# Changes to a minibinder against a Sporomusaceae heme-binding protein

The target is a heme-binding protein from Sporomusaceae, or possibly one domain of it.

Target sequence: MTVLTMKQCRQITDWVTDSTGKDGGQPVAVAICDGEGFLLSLVKMDGVPTKSVHFAQHKAYTAARMQTATDAFLARLQKENLDIQYFCDPKLAALPGGAPVYTPDGRVIGSVGISGRPSEEDQKLANAAAGLICFENK

Starting binder sequence: NLMVYNIYNSYFNYLKDYGKIEDPEKLEKLKDLLYKIINEAFKELEKKYGEIDDLDDEVFLELSEAMFDASDEVIKEVLN

Predicted starting complex, target first:
Amino acid sequence: MTVLTMKQCRQITDWVTDSTGKDGGQPVAVAICDGEGFLLSLVKMDGVPTKSVHFAQHKAYTAARMQTATDAFLARLQKENLDIQYFCDPKLAALPGGAPVYTPDGRVIGSVGISGRPSEEDQKLANAAAGLICFENK
Amino acid sequence: NLMVYNIYNSYFNYLKDYGKIEDPEKLEKLKDLLYKIINEAFKELEKKYGEIDDLDDEVFLELSEAMFDASDEVIKEVLN
């Protein structure tokens, strides 16, 4: 059974913090959940607002629980005129910046949540970070 | 190249879900478009940086950003 390891989580968080630390933009928080939505790793860059730490965790949680990127989840809510409260889970957040980690066969085995920048940049970084871990092609 | 394949796989699943694309013909169109885009972006990066291996974080980011920036047009093309 394929699961994210501590080493893979460190690879993701190191990549995110290094990349965002070099580009002159705002610091971020990055959270990683397993495929069930349990938190595996959380890194707060110096200077990131406390609210971003919470948002990153909810974004990662949502990407795992809903099996979808959080910008896609937001788009679904808007298109279907649904209230997020209808999902009966107060931990869900329809904020762009959450992305599932996919196996080659399309299963979600974890997720990345990023917060601290404008929504589109958070989602762009999350998608990039989620694509960082290479799995065997079978 | 494993880096290219992994980025492709991630964005294929992202766009498949974002667009709710289930039609096999449209899924094949999505695959074809994504392969074209990622290969063109990778070639442009090779012109900029020379020969590329899997270890360069900056190249990875630029390739991932190119895929993300193309996402809206890819969805429109596949669903039309």

All structures and binding outcomes here were computed, not measured.

## Y14I

With Y14I, computed binding fell far below that of the parent (the best design so far, here the starting one). Y14, in the binder's first helix, had rested against target A69, D71 and N127 and hydrogen-bonded to D71. Isoleucine is shorter and has no hydroxyl, so it probably could replace neither role. The model could not place this mutant reliably.

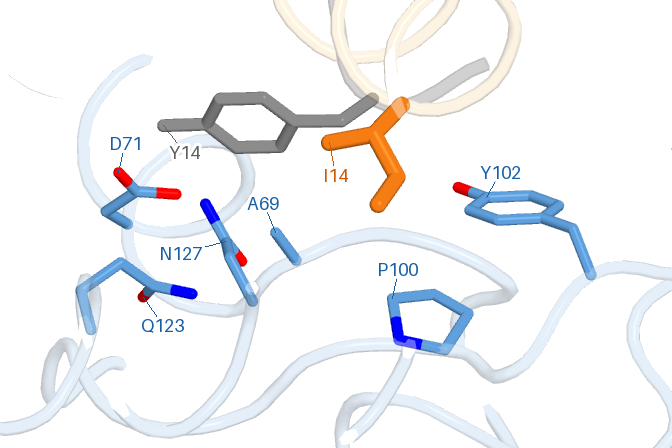
Y14I overlaid on the parent's pose near target A69, D71 and N127, with the old side chain gray, the new one orange and target residues blue. Each close-up shows one of several predicted models, with close polar atoms joined by dashes; a bond that most other predictions lack is treated as absent in the text.

## Y11K + F68A

This mutant scored far below the parent. Binder Y11, in the first helix, had touched target N127, while F68, in the third, had covered target E120, Q123, K124 and N127. No dependable pose emerged. Losing two rings from one patch plausibly removed too much packing, though neither change can be blamed individually.

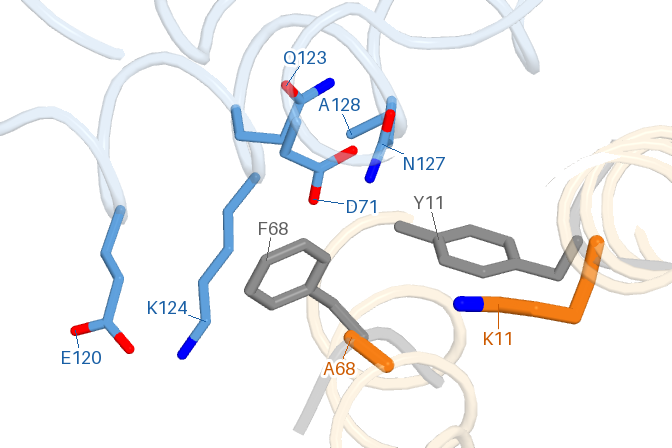
Y11K and F68A beside target E120, Q123, K124 and N127.

## Y5F + Y14Q

The modelled interaction got much weaker with Y5F + Y14Q, and the binder's position became uncertain. Binder Y5, in the first helix, had only grazed target P104, so Y14Q was the likelier cause. Glutamine can donate a hydrogen bond, but lacks the broad face that tyrosine had laid against the target.

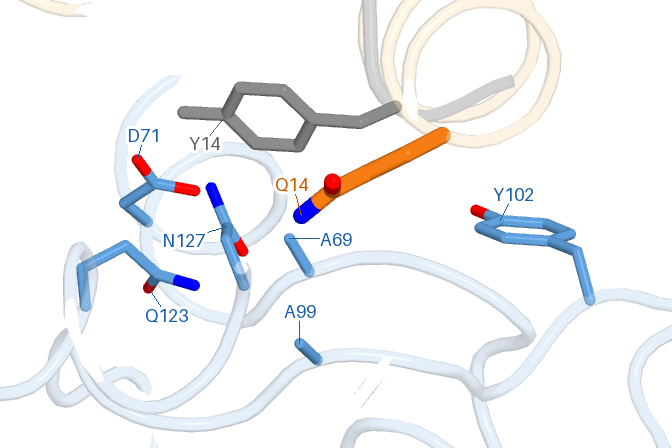
Y14Q overlaid on the parent's pose near target A69, D71 and N127.

## Y11D

Y11D made the design far less likely to bind, by the model, and left it without a trustworthy pose. Binder Y11 had leaned only on target N127, yet it evidently mattered. A short, charged aspartate probably could not cover that surface, and is also less favorable in a helix.

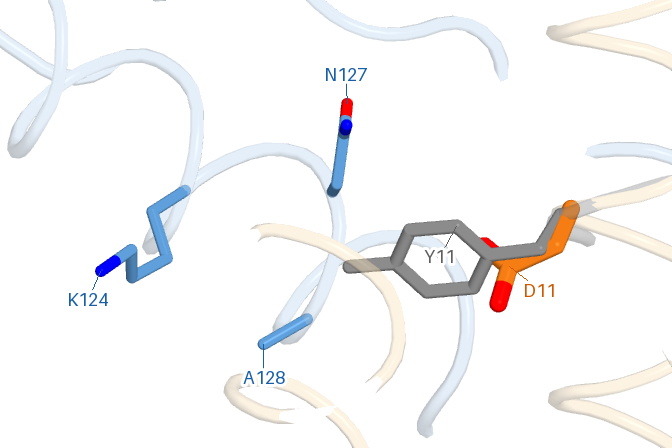
Y11D overlaid on the parent's pose beside target K124, N127 and A128.

## Y14F + F60M

Computed binding dropped steeply for Y14F + F60M, with no reliable placement. Phenylalanine kept the ring at binder position 14 but lacked the hydroxyl to bond with target D71. Methionine put a flexible chain in the third helix where F60 had sat among target W15, A128, G131 and L132. Either loss could have been responsible, so the hydroxyl's value was not isolated.

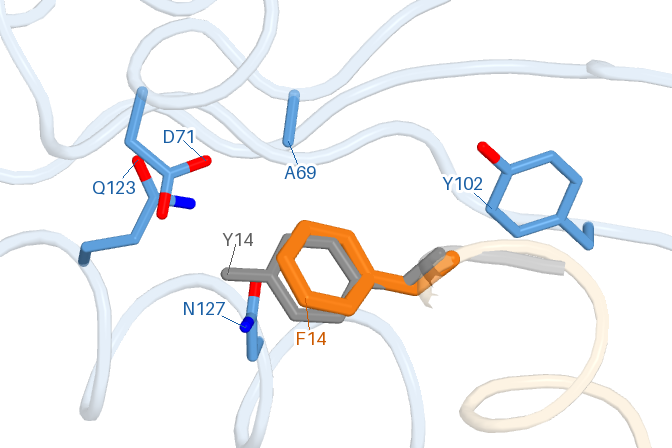
Y14F overlaid on the parent's pose near target A69, D71 and N127.

## N6V

N6V scored far below the parent. In the first helix, binder N6 had hydrogen-bonded to the backbone of target G131 and I133 and touched C134. Valine's side chain cannot form such bonds, which may be why the model found no convincing arrangement.

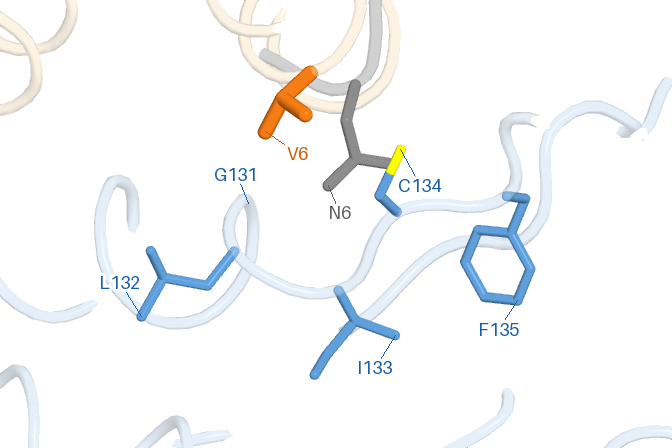
N6V next to target G131, I133 and C134.

## N6H + D69Y

Together, N6H and D69Y left the modelled interaction much weaker and the pose unresolved. Histidine can hydrogen-bond, but may not have fitted where asparagine met the target backbone. In the third helix, binder D69 had formed a salt bridge with target K124 while lying near the like-charged E120. Tyrosine would remove both the attraction and the repulsion.

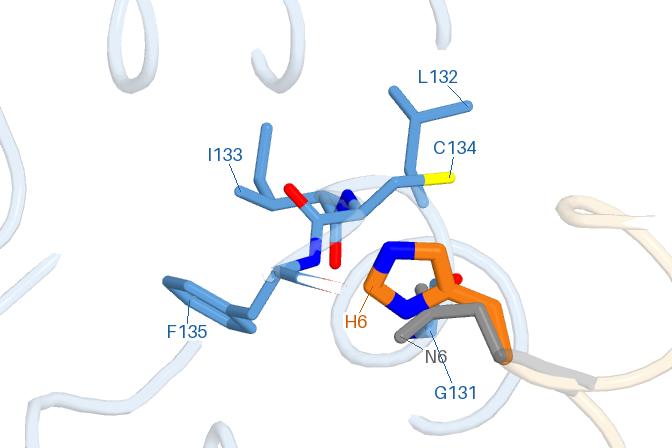
N6H overlaid on the parent's pose by target G131, I133 and C134.

## Y14E + D57Q

By the model, Y14E + D57Q was far less likely to bind, and its placement was unreliable. Binder D57, in the third helix, had touched target W15 and sat near target D18, so glutamine could have eased a repulsion. Y14E, however, put a negative charge where tyrosine had bonded to the acidic target D71, probably outweighing any benefit.

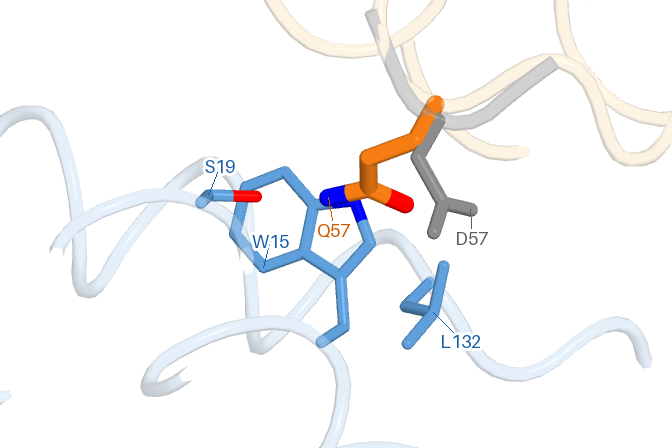
D57Q overlaid on the parent's pose near target W15, S19 and L132.

## Y11W

Computed binding went down with Y11W, though less severely than with Y11D. A ring at binder position 11 may have preserved some packing against target N127, with tryptophan's bulk fitting less well than tyrosine. The pose was too uncertain to confirm this.

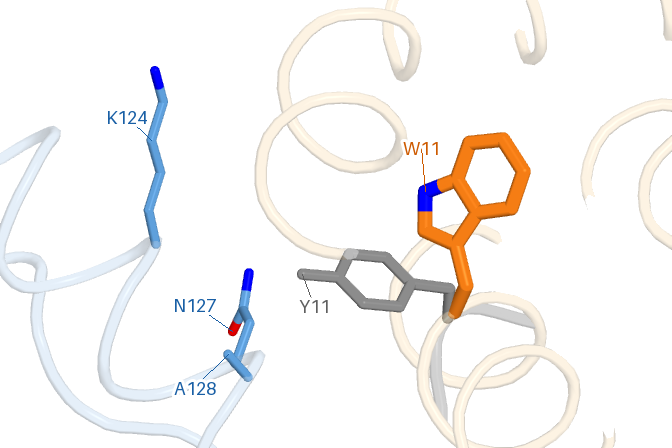
Y11W beside target K124, N127 and A128.

## Y14A

The Y14A mutant scored far below the parent and had no credible pose. Alanine suits a helix and adds no bulk, so a clash was unlikely. The simpler inference was that the binder depended on the tyrosine's contacts with target A69, D71 and N127.

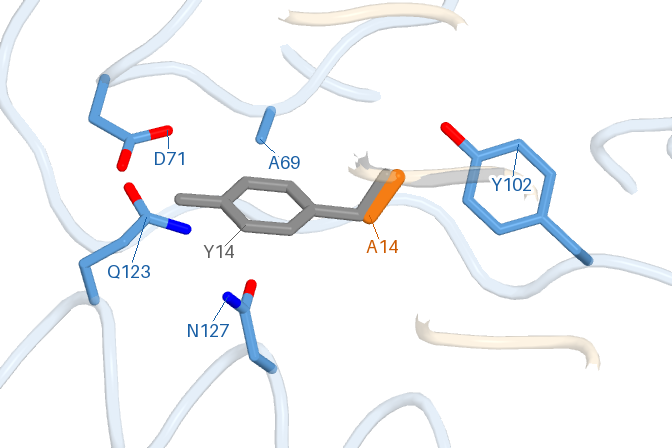
Y14A overlaid on the parent's pose near target A69, D71 and N127.

## N13H

N13H made the modelled interaction much stronger, and this mutant became the parent. Binder N13, in the first helix, had simply rested on target Y102. Histidine kept that contact, reached G106 and hydrogen-bonded to the backbone of P104 and G106. Its ring offers both a flat face and polar nitrogens, which apparently suited a loop with accessible backbone groups. The gain came even though binder N6 lost its bond to target G131 and F68 slipped off target N127.

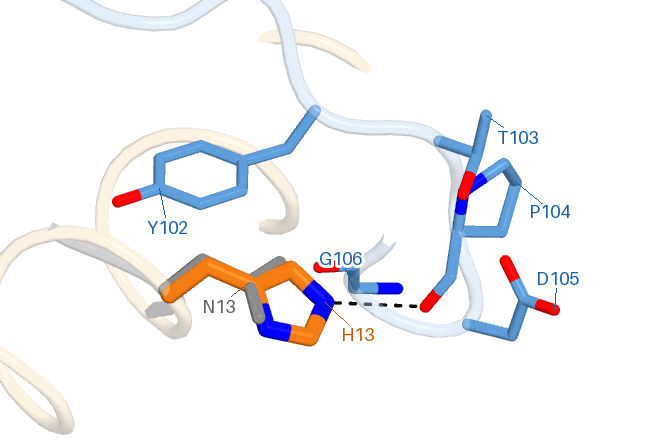
N13H against the target stretch from Y102 to G106.

## Y18K + F68S

Against the new parent, Y18K + F68S sent computed binding sharply down. Binder Y18, in the first helix, had lain across target D71, A72 and A75. Lysine formed a salt bridge with D71 and touched A72, but left A75. Serine at binder position 68 kept target K124 and lost E120 and Q123. The new charge pair apparently could not make up for two missing rings.

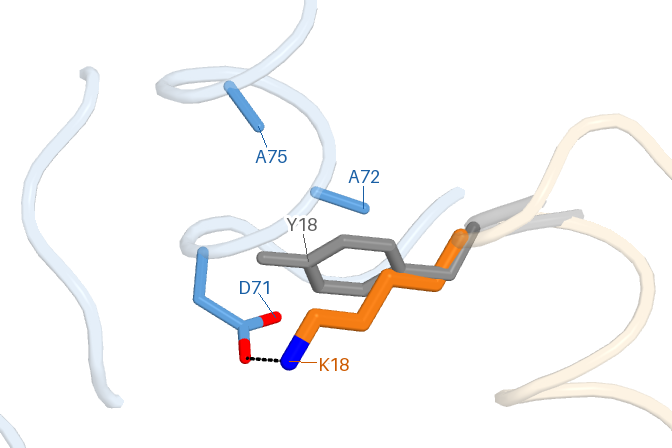
Y18K alongside target D71, A72 and A75.

## N9S + Y18S

This double serine mutant scored far below the parent. Binder N9, in the first helix, had bonded to the backbone of target T103 and packed against P104, both of which serine merely brushed. S18 likewise made only glancing contact with target T68 and A72. Binder D17 rearranged and gained a bond to target Y102, but the two serines were probably too short to hold the helix in place as well.

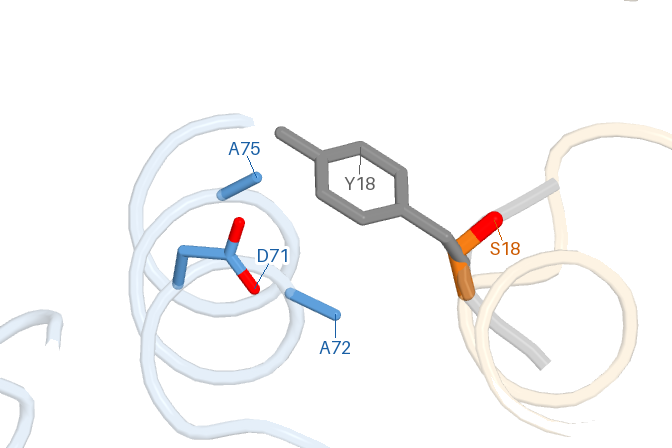
Y18S near target D71, A72 and A75.

## Y14W + E65T

The model rated Y14W + E65T far less likely to bind, and placed the binder differently. Binder W14 lay on target N127, A128, G131 and L132, away from A69 and D71. In the third helix, E65 had scarcely reached target K124, whereas T65 hydrogen-bonded to target W15. These contacts belonged to another pose, perhaps because tryptophan did not fit the tyrosine's site.

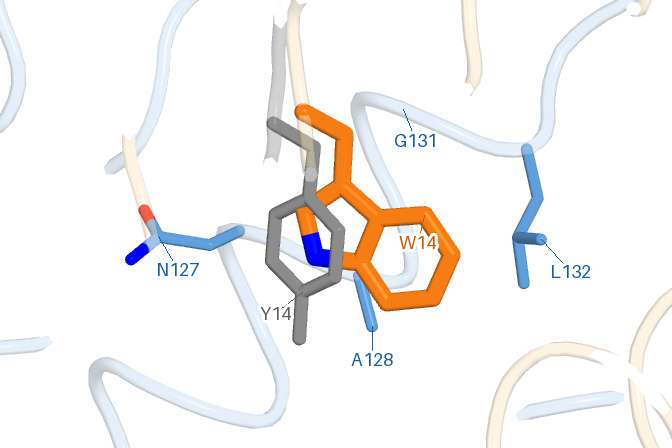
Y14W by target N127, A128, G131 and L132, with the parent overlaid on the new pose.

## Y14L + F60W

With Y14L + F60W, the modelled interaction weakened greatly. Binder W60 retained the contacts with target W15, A128, G131 and L132 and added a hydrogen bond to the A128 backbone. L14 touched target Y102 and N127 but lost A69 and D71, and binder Y18 also came off D71. The damage therefore seemed to center on position 14, although F60W was not tested alone.

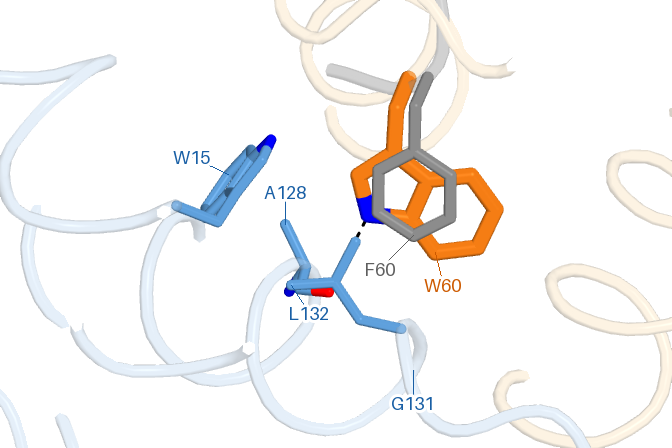
F60W among target W15, A128, G131 and L132.

## H13E + K20R

H13E + K20R lowered computed binding substantially. Binder R20, in the loop after the first helix, behaved like the lysine, pairing with target E80 while lying near the positive R76. E13 still touched target Y102 and G106 but lost the backbone bonds to P104 and G106. A charged glutamate cannot donate to backbone carbonyls, making it the likelier culprit. Binder N6 regained its bond to target G131 without rescuing the mutant.

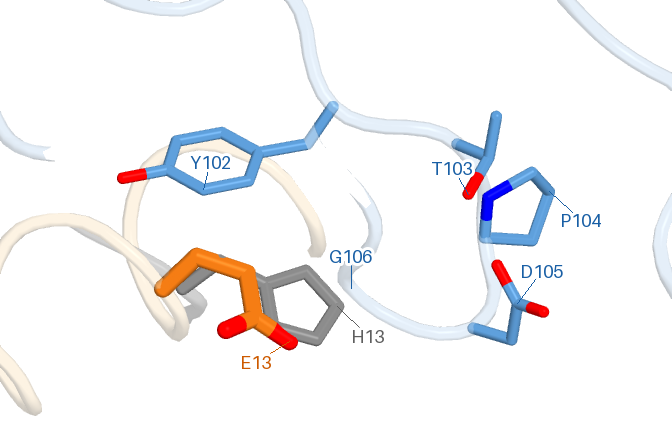
H13E against the target stretch from Y102 to G106.

## Y14I on the N13H parent

On this parent, Y14I also scored far lower, but now gave an interpretable pose. Binder I14 touched only target Y102, giving up A69, N127 and the bond to D71, and binder Y18 lost D71 too. A new bond from binder Y11 to target N127 did not compensate. This suggested that Y14 also helped seat the neighboring turn of its helix.

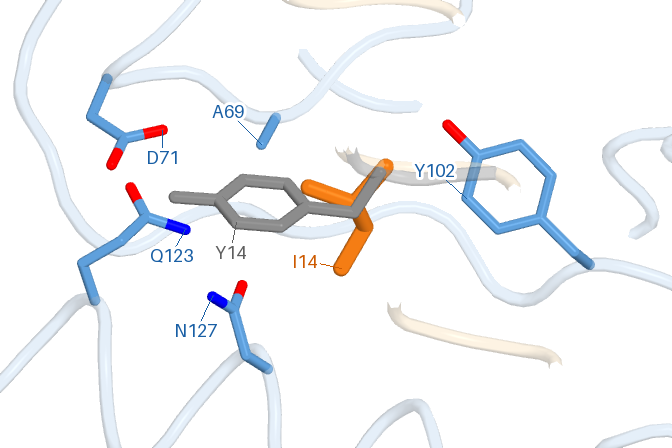
Y14I near target A69, D71, Y102 and N127.

## D17N + F60H

Computed binding went up with D17N + F60H, and both changes were kept. In the first helix, binder D17 had touched and hydrogen-bonded to target T68, whereas N17 bonded to target Y102. Binder H60 preserved the packing on target W15, A128, G131 and L132 and added a bond to the A128 backbone, as a ring with an NH group can. Neither change could be credited alone, and similar bonds had appeared in poorly scoring mutants that lacked Y14 or Y18.

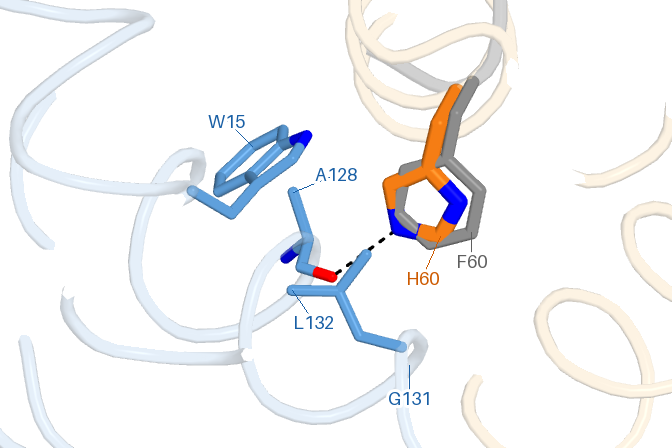
F60H among target W15, A128, G131 and L132.

## What this target wants from a binder

The best design carried N13H + D17N + F60H. It scored far above the starting binder, and its predicted interface was confident.

Final binder sequence: NLMVYNIYNSYFHYLKNYGKIEDPEKLEKLKDLLYKIINEAFKELEKKYGEIDDLDDEVHLELSEAMFDASDEVIKEVLN

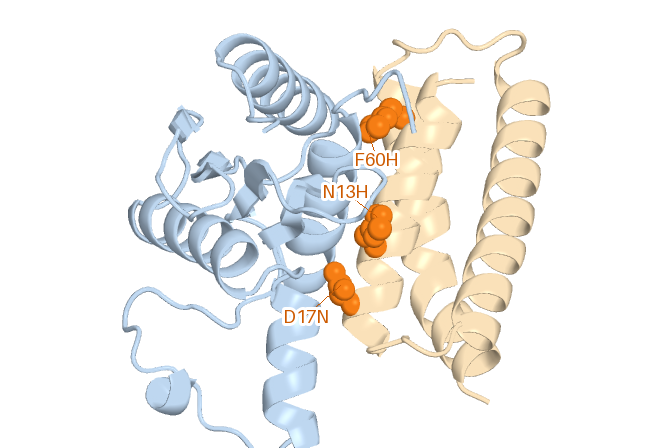
The final complex, with the target pale blue, the binder pale orange and the changed side chains as orange spheres.

The predictions favored tyrosine at binder position 14, packed against target A69, D71 and N127 and bonded to D71. Every mutant that replaced it scored far lower. They also favored keeping Y11 on target N127, Y18 across target D71, A72 and A75, and F68 over target E120, Q123 and K124, although Y18 and F68 were only changed in pairs.

The clearest predicted gain came from histidine at position 13, which in the final model packed on target Y102 and G106 and bonded to the backbone of T103, P104 and G106. Histidine at 60 similarly combined packing near target W15 with a backbone bond to A128, though its benefit was seen only together with N17. The common theme appeared to be a ring that covers surface while also supplying a hydrogen bond.

Around these positions, the final model had binder N9 and N17 bonding to target Y102, D57 and L61 touching target W15, and S64 bonding to the target A128 backbone. Salt bridges joined binder K20 to target E80 and binder D69 to target K124. N6 resisted replacement in the starting design but was no longer a notable contact at the end.

The predictions argued against shrinking the interface aromatics, introducing acids at 11, 13 or 14, or using tryptophan at 11 or 14. They favored adding hydrogen bonds while keeping the existing ring packing intact.